# Substitutions in a minibinder against a cupin domain protein

The target is an (S)-ureidoglycine aminohydrolase cupin domain-containing protein from Alphaproteobacteria.

Target sequence: MRLISFRDSLAPFEPWQPDPDRVVVAGATGGTQNLYESVDGRVFAGVWRASPGAWRVKYDEMEYCHITQGRARLTGSDGTVLDVSQGDGFVIPNGFEGVWEVLDAMEKHYVIVLPPDVHAP

Starting binder sequence: MSEEEREKGAVLYLIKQIYNSPFELKSKLKRLHEAARELGLEEAAELVEEFMNGDSEARKRAAERIVELYEEFYRR

Modelled complex:
Amino acid sequence: MRLISFRDSLAPFEPWQPDPDRVVVAGATGGTQNLYESVDGRVFAGVWRASPGAWRVKYDEMEYCHITQGRARLTGSDGTVLDVSQGDGFVIPNGFEGVWEVLDAMEKHYVIVLPPDVHAP
Amino acid sequence: MSEEEREKGAVLYLIKQIYNSPFELKSKLKRLHEAARELGLEEAAELVEEFMNGDSEARKRAAERIVELYEEFYRR
């Protein structure tokens, strides 16, 4: 397995936008460059970009985020607020429900871990 | 459980999990659609098509149905 550099990737960004039913503040669109997947498909990592906007989210996975450009705010349904900007790292735990808001055009590096399949060995 | 049966379960699991991903990894869904077809998981493949190509209501229905298929697969 080769080391994977996000900086050196030439892979195109796959277009992304939030589900229209989840939009809170219109405008968010962007793309994803998914650069790593584990053999079992449960772990993947890459680069994500988006324009300003906000949408509702419900995580059935864990995600680590490292912000490389811009600013965002995550507001949990429990009232928790996290403001992040370039250089910040944070974890969105499995089960998080709330609003993802892009405040400035942003880029993040992500690692997503799907929960184990209870039926797999 | 045979290797083919384990592979079917793994594909159903991944489809079920990805429908809630905030990133909508279309390339991953396309690969899972192909895997479902090759394994004879025809309803799962149709649900991926509905999820990728449908409006919000179709996506919600597909996401609910894939959970049922996954559970039915292991209830046998």
């Amino acid at each position: 397995m080769r080391l994977i550099s996000f900086r050196d990737s030439l892979a195109p960004f796959e277009p992304w936008q939030p589900d229209p039913d989840r939009v809170v503040v219109a405008g968010a669109t962007g793309g994803t460059q998914n650069l790593y997947e584990s053999v079992d498909g449960r772990v993947f990592a890459g680069v994500w970009r988006a324009s300003p906007g906000a949408w509702r989210v419900k995580y059935d996975e864990m995600e680590y985020c490292h912000i490389t450009q811009g600013r965002a705010r995550l507001t949990g349904s429990d009232g928790t607020v996290l403001d992040v900007s370039q250089g910040d790292g944070f974890v969105i735990p499995n089960g998080f429900e709330g609003v993802w808001e892009v405040l400035d055009a942003m880029e993040k590096h992500y690692v997503i871990v799907l929960p184990p399949d209870v039926h797999a060995p | 459980m045979s290797e083919e049966e384990r592979e079917k379960g793994a594909v159903l699991y991944l489809i079920k999990q990805i429908y809630n991903s905030p990133f909508e990894l279309k390339s991953k869904l396309k690969r899972l659609h192909e895997a479902a077809r090759e394994l004879g998981l025809e309803e799962a493949a149709e649900l991926v098509e509905e999820f990728m190509n449908g409006d919000s209501e179709a996506r919600k229905r597909a996401a609910e149905r894939i959970v049922e298929l996954y559970e039915e697969f292991y209830r046998r």

All structures and binding effects here are computed predictions that only experiments could confirm.

## Design 1: F23->H and K26->E

Suppose F23->H and K26->E are introduced into the starting binder. What happens to its binding?

Result: It is predicted to weaken greatly. Binder loop residue F23 originally rests against target W48, E63, K108 and I112, while K26 in helix 2 hydrogen-bonds through its backbone to target E14. The variant has no reliable placement. A more polar ring at 23 or a negative charge near target E14 could be responsible. The starting binder remains the working design.

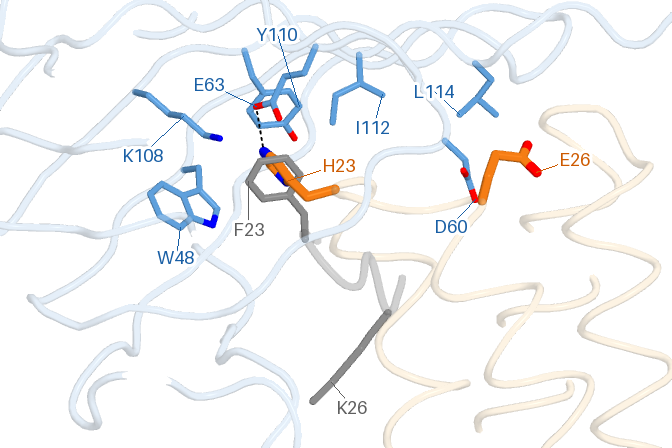
F23->H and K26->E, with old side chains gray, new ones orange and target residues, including W48, E63 and I112, blue. Throughout, dashed lines are the polar contacts of just the one model drawn; some don't hold up in repeat predictions, and the text doesn't count them.

## Design 2: R59->L

Statement: R59->L would impair recognition of the target. True?

Result: True, predicted recognition is severely impaired. R59 in binder helix 4 forms a salt bridge with target D19. Leucine offers neither a charge nor a side-chain hydrogen bond, and the modelled complex becomes uncertain, suggesting that this pairing is an important anchor. R59 stays.

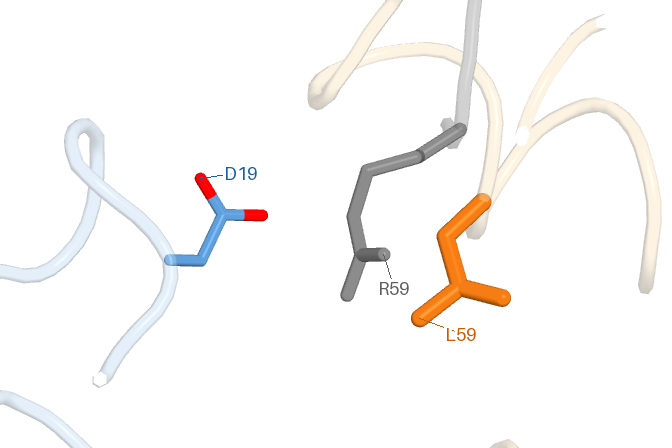
R59->L near target D19, with the variant overlaid on the working design's pose.

## Design 3: Y13->R and P22->I

Do Y13->R and P22->I leave the target bound more firmly than the working design does?

Result: No, far less firmly, by prediction. Y13 in binder helix 1 lies against target R42, P116 and D117 and hydrogen-bonds to the backbone of P115. Binder loop residue P22 touches target V57 and Y59. No dependable arrangement emerges with both replaced, and their effects cannot be separated here. Neither substitution is kept.

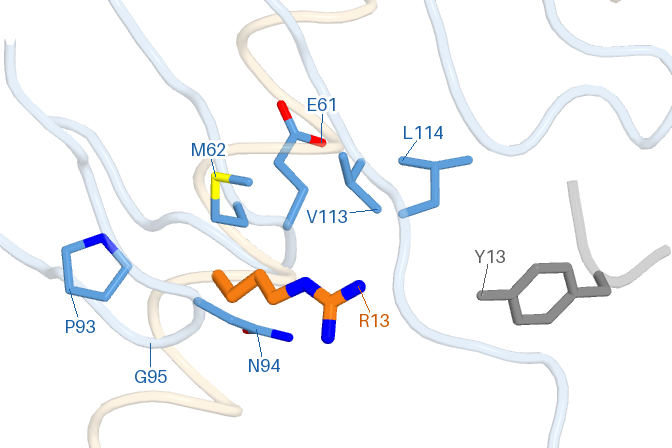
Y13->R overlaid on the working design's pose, with target residues including E61, M62, V113 and L114.

## Design 4: Y13->F and K26->R

Suppose the binder receives Y13->F and K26->R. How does binding respond?

Result: Little change is predicted. Binder F13 loses the hydrogen bond but keeps an aromatic ring against target R42, P115, P116 and D117. Binder R26 preserves the backbone bond to target E14, while binder L25 loses contact with target F44. The tyrosine hydroxyl appears dispensable, at least alongside R26. The working design is unchanged.

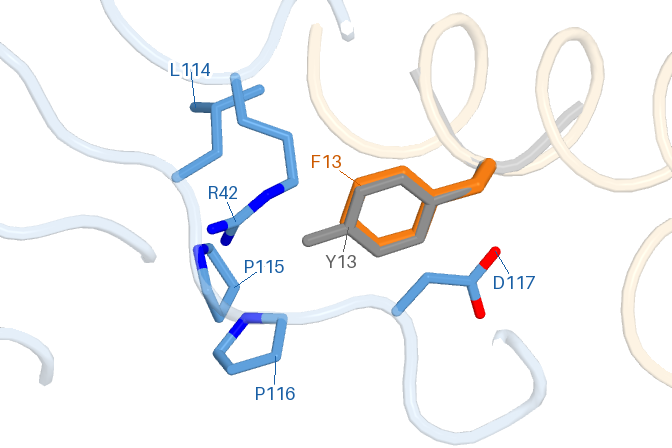
Y13->F among target R42, L114, P115, P116 and D117.

## Design 5: G9->V and Y70->F

Statement: G9->V with Y70->F would impair recognition. True?

Result: True, and the computed loss is large. G9 in binder helix 1 only grazes target D117. Y70 in helix 4 hydrogen-bonds to that aspartate and rests against both it and target H119. The variant cannot be placed reliably. Valine may crowd a tight spot, or the missing hydroxyl may matter. Both substitutions are dropped.

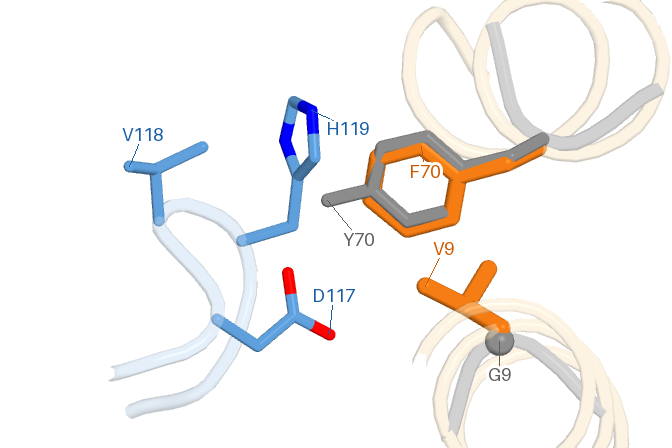
Y70->F and G9->V overlaid on the working design's pose, near target D117, V118 and H119.

## Design 6: Y70->V

Is the target held more firmly with Y70->V?

Result: No, the predicted hold is much weaker. Valine removes both the hydroxyl that bonds to target D117 and the ring lying against D117 and H119, and no convincing complex is found. This lone substitution suggests that a short, branched side chain cannot do tyrosine's job here. Y70 stays.

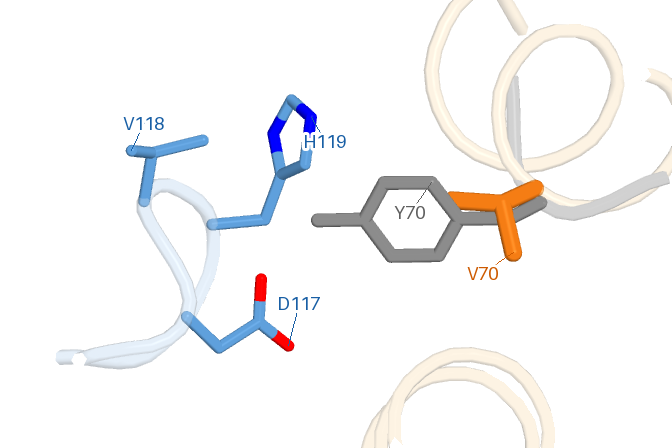
Y70->V superimposed on the working design's pose, beside target D117, V118 and H119.

## Design 7: Y13->R and F23->H

Suppose Y13->R and F23->H are combined. What happens to binding?

Result: It is expected to fall sharply. Binder Y13 normally meets the target loop around P116, and binder F23 reaches target W48 and I112. Both sites receive more polar side chains, which may suit these partly nonpolar surfaces poorly, but the new contacts are too uncertain to read. The pair is discarded.

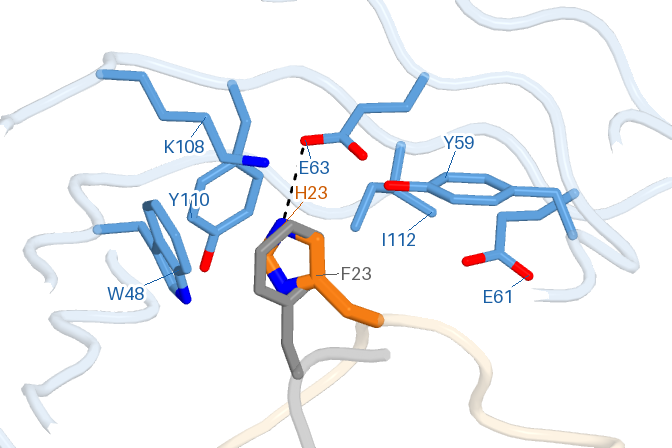
F23->H with target residues including W48, E63, K108 and I112.

## Design 8: P22->G

Statement: P22->G would impair recognition of the target. True?

Result: Not true; predicted recognition improves. Proline's contacts with target V57 and Y59 give way to a hydrogen bond from the glycine backbone to target E61. Glycine has the backbone NH that proline lacks and is more flexible, which may let the loop settle more comfortably.

The gain comes although binder F23 leaves target W48, binder L25 leaves target F44, and binder K28 loses its bond to the backbone of target G41. P22->G enters the working design.

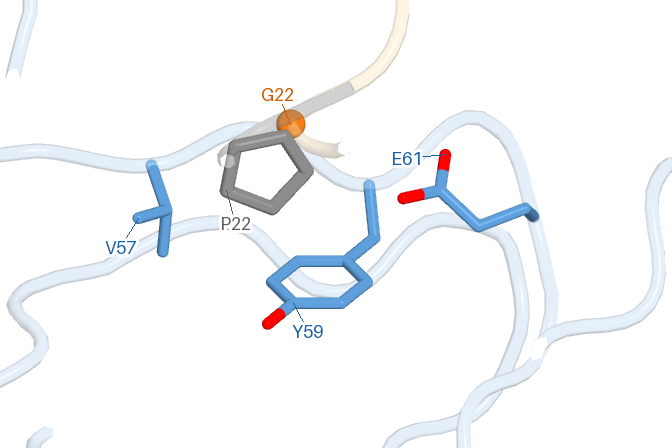
P22->G near target V57, Y59 and E61.

## Design 9: N20->Y and Y70->F

Do N20->Y and Y70->F give a firmer hold than the new working design has?

Result: No, the computed hold is far weaker. N20 in binder helix 1 only brushes target K58 and D60, so tyrosine adds bulk where there may be little room. Binder F70 lacks the hydroxyl that bonds to target D117. No trustworthy pose results. Both designs containing Y70->F fare badly, which casts suspicion on it without isolating it. Neither substitution is kept.

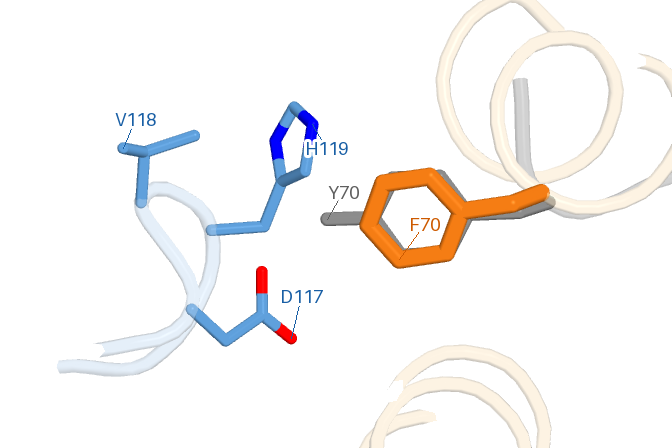
Y70->F beside target D117, V118 and H119.

## Design 10: Y13->R

Suppose Y13->R is made alone. What becomes of binding?

Result: It is predicted to drop steeply. Without the ring against target R42, P116 and D117, the binder finds no well-defined position. Arginine may fit this loop poorly and be repelled by target R42. This substitution could by itself account for designs 3 and 7, though their other changes need not be harmless. Y13 stays.

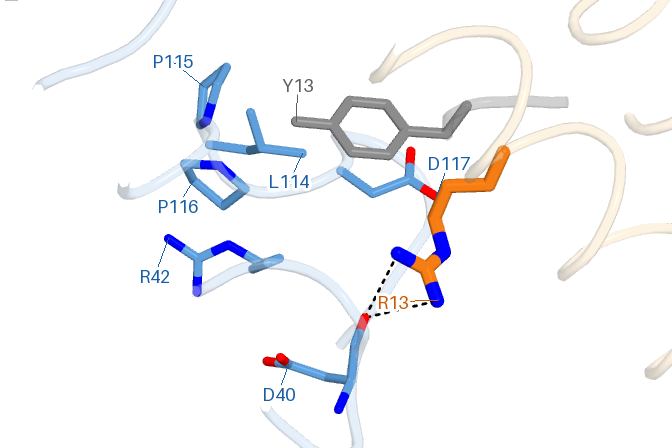
Y13->R with target D40, R42 and the stretch from L114 to D117.

## Design 11: I18->M and E46->R

Statement: I18->M with E46->R would impair recognition. True?

Result: Not true; modelled recognition improves. In binder helix 1, M18 skims target F44 much as isoleucine does, and position 46 in helix 3 makes no lasting target contact before or after. Binder L25 regains its contact with target F44. The contacts do not clearly explain the gain or show which substitution supplies it. Both are carried forward.

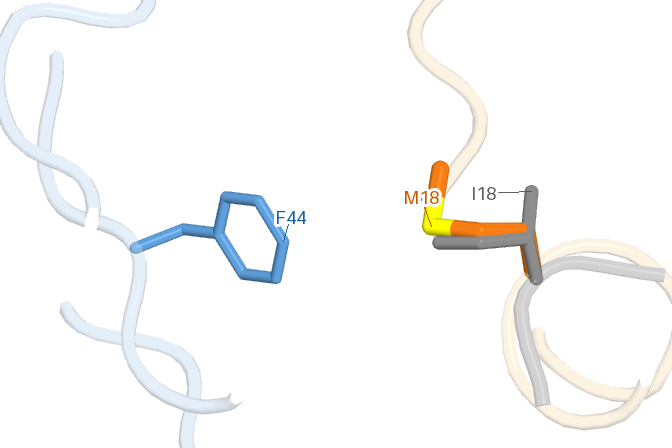
I18->M near target F44.

## Design 12: Y19->L and K26->N

Is the target bound more firmly after Y19->L and K26->N?

Result: Yes, more firmly, as computed. Position 19 in binder helix 1 has no persistent target contact in either form, and N26 keeps the backbone bond to target E14. The differences lie nearby: binder M18 now settles against target F44 as binder L25 leaves it, and binder S21 gains a hydrogen bond to target E61. A small local rearrangement may be the cause, though neither substitution can be credited alone. Both join the working design.

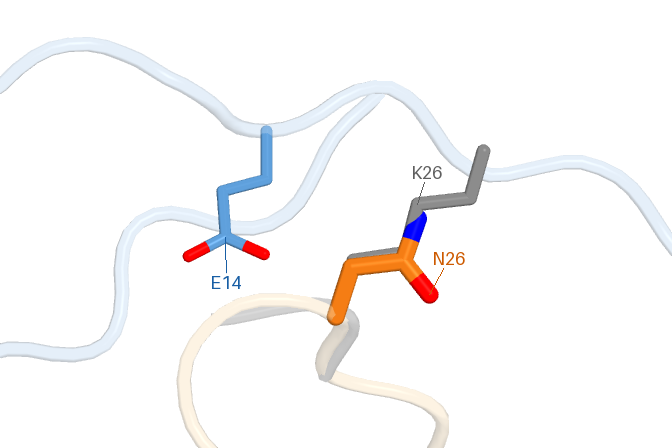
K26->N beside target E14.

## Design 13: F23->L

Suppose F23->L is introduced into the binder loop. What happens to binding?

Result: It is predicted to weaken. F23 by now lies against target F44, Y110 and I112. Leucine keeps F44 and I112 but misses Y110, suggesting that the larger ring covers this hydrophobic patch better. Among other shifts, binder Q17 loses a hydrogen bond to target D60. New contacts, such as binder E24 against target W16, do not make up the difference. F23 stays.

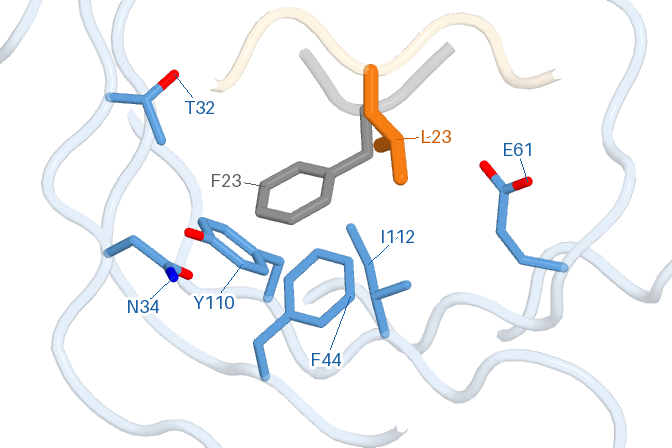
F23->L with target residues including F44, Y110 and I112.

## Design 14: Y13->I and S27->K

Statement: Y13->I with S27->K would impair recognition. True?

Result: True, recognition is expected to suffer. Binder I13 touches target D117, H119 and A120, giving up R42, P116 and the bond to P115. In helix 2, K27 keeps the backbone bond to target E14 but trades serine's side-chain bond to E14 for one to the backbone of target N34.

Binder Q17 also loses its hydrogen bonds to target D60. Either substitution could contribute to the decline, which occurs despite a new salt bridge from binder K16 to target D117. Neither is kept.

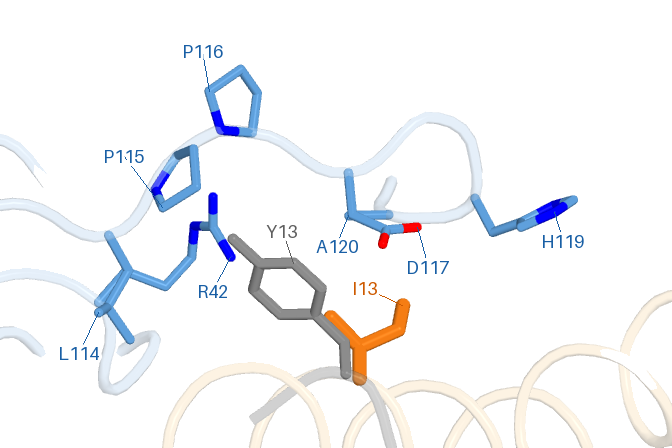
Y13->I with target residues including R42, P116, D117, H119 and A120.

## Design 15: Y13->L

Does Y13->L leave the target more firmly bound?

Result: No, much less firmly in the prediction. Leucine retains only the contact with target D117. Binder Q17 switches its hydrogen bonding from target D60 to the backbone of P115, and binder G22 replaces S21 as the partner of target E61. Given that phenylalanine is tolerated in design 4, this site seems to need a flat aromatic ring beyond simple hydrophobicity. Y13 stays.

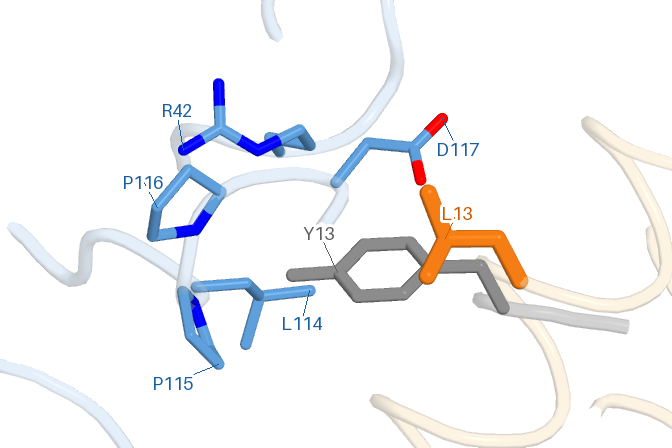
Y13->L among target R42, L114, P115, P116 and D117.

## Design 16: S56->K and R59->Y

Suppose binder helix 4 takes S56->K and R59->Y. How does binding change?

Result: It is computed to weaken. Binder K56 gains a salt bridge with target D21 but loses serine's hydrogen bond to target D19. Binder Y59 touches and hydrogen-bonds to D19, replacing arginine's salt bridge, and binder Q17 loses its bonds to target D60. As in design 2, D19 may prefer a positive partner at 59, although K56 could share the blame. Both substitutions are dropped.

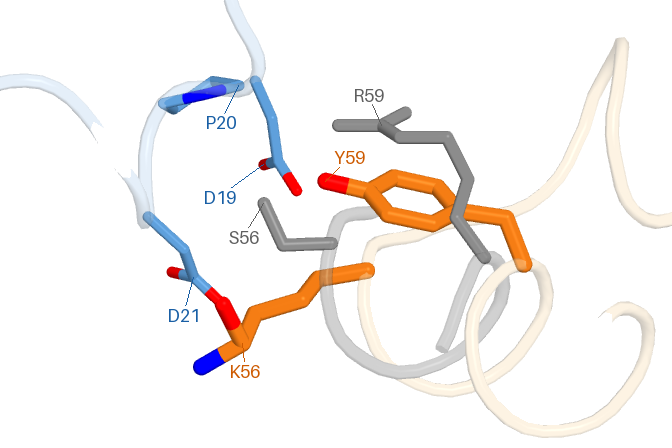
S56->K and R59->Y near target D19, P20 and D21.

## Design 17: K28->E

Statement: K28->E would impair recognition of the target. True?

Result: True, predicted recognition declines. K28 in binder helix 2 forms a salt bridge with target E37 and lies against target F44. Glutamate still touches F44 but puts a negative charge beside E37, probably turning attraction into repulsion. Binder M18 and L25 also lose their contacts with target F44 and E14, respectively. K28 stays.

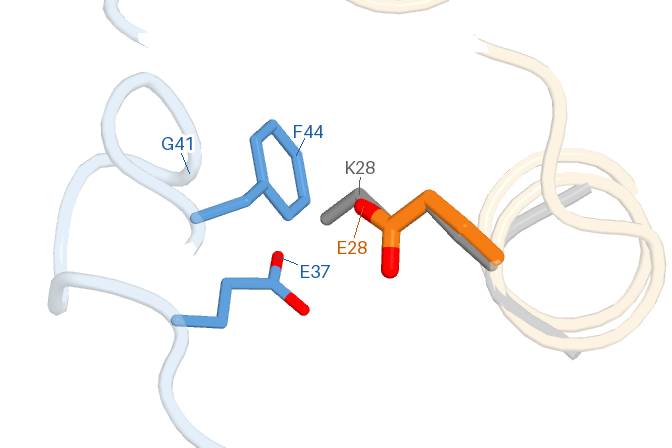
K28->E with target E37, G41 and F44.

## Design 18: L25->V

Does L25->V tighten the binder's hold on the target?

Result: No, the modelled hold loosens. Binder loop residue L25 spans target E14 and N34, both in strands, whereas valine reaches only N34. Since both side chains are nonpolar, valine's shorter reach is a likely cause. L25 stays.

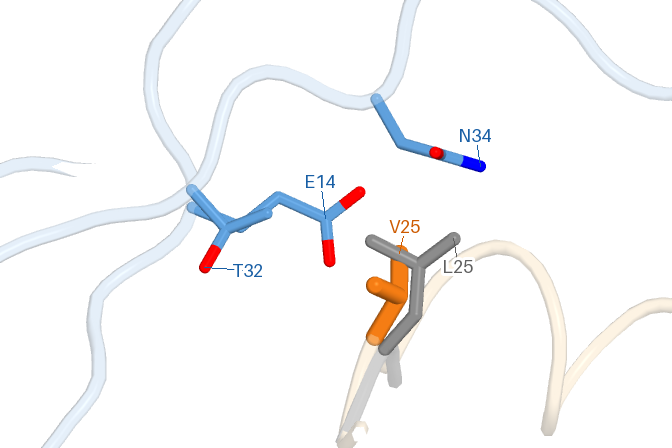
L25->V near target E14, T32 and N34.

## Design 19: S21->H

Suppose S21->H is introduced. What happens to binding?

Result: It is expected to weaken. Binder loop residue S21 hydrogen-bonds to target E61, while histidine merely leans against it. Binder M18 also loses contact with target F44. The small hydroxyl probably meets the carboxylate at a distance and angle that the bulkier ring cannot match. S21 stays.

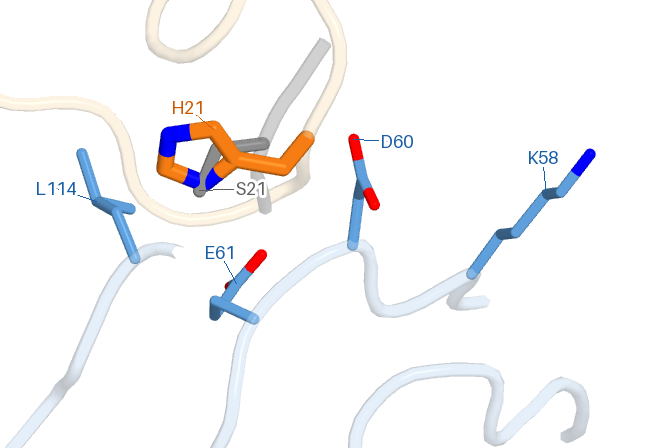
S21->H with target K58, D60, E61 and L114.

## The final design and what the target wants

Design 12 is the best overall, carrying I18->M, Y19->L, P22->G, K26->N and E46->R. It is predicted to bind far better than the starting binder, with a confidently modelled interface.

Final sequence: MSEEEREKGAVLYLIKQMLNSGFELNSKLKRLHEAARELGLEEAARLVEEFMNGDSEARKRAAERIVELYEEFYRR

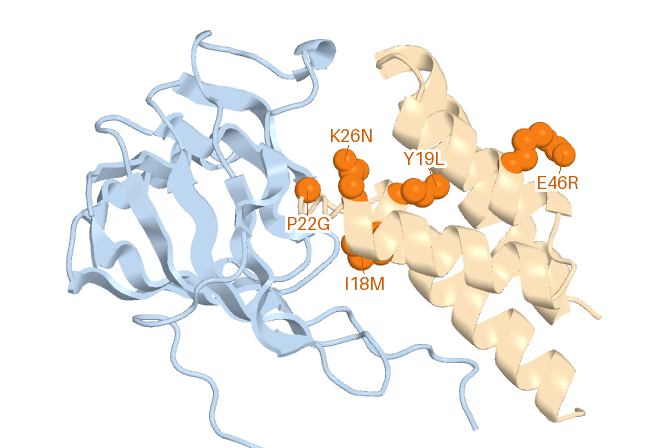
The final complex, with the target pale blue, the binder pale orange and side chains that differ from the start as orange spheres.

The predictions favor aromatic side chains at binder positions 13, 23 and 70. Tyrosine, or perhaps phenylalanine, suits 13 against target R42 and P116. Phenylalanine suits 23 on target F44, Y110 and I112, and tyrosine suits 70 beside target D117 and H119.

They also favor positive or hydrogen-bonding partners for the target's acidic residues: binder K28 and R31 for E37, R59 and S56 for D19, S21 for E61, Q17 for D60, and S27 for E14. Of these, only binder positions 21, 28 and 59 are tested alone. In the binder loop, glycine is preferred to proline at 22 and leucine to valine at 25. Binder M18, L19, N26 and R46 are supported only in the pairs in which they arrive.

The predictions argue against arginine or aliphatic residues at 13, smaller side chains at 23, 25 or 70, histidine at 21, a negative charge at 28, and loss of the positive charge at 59.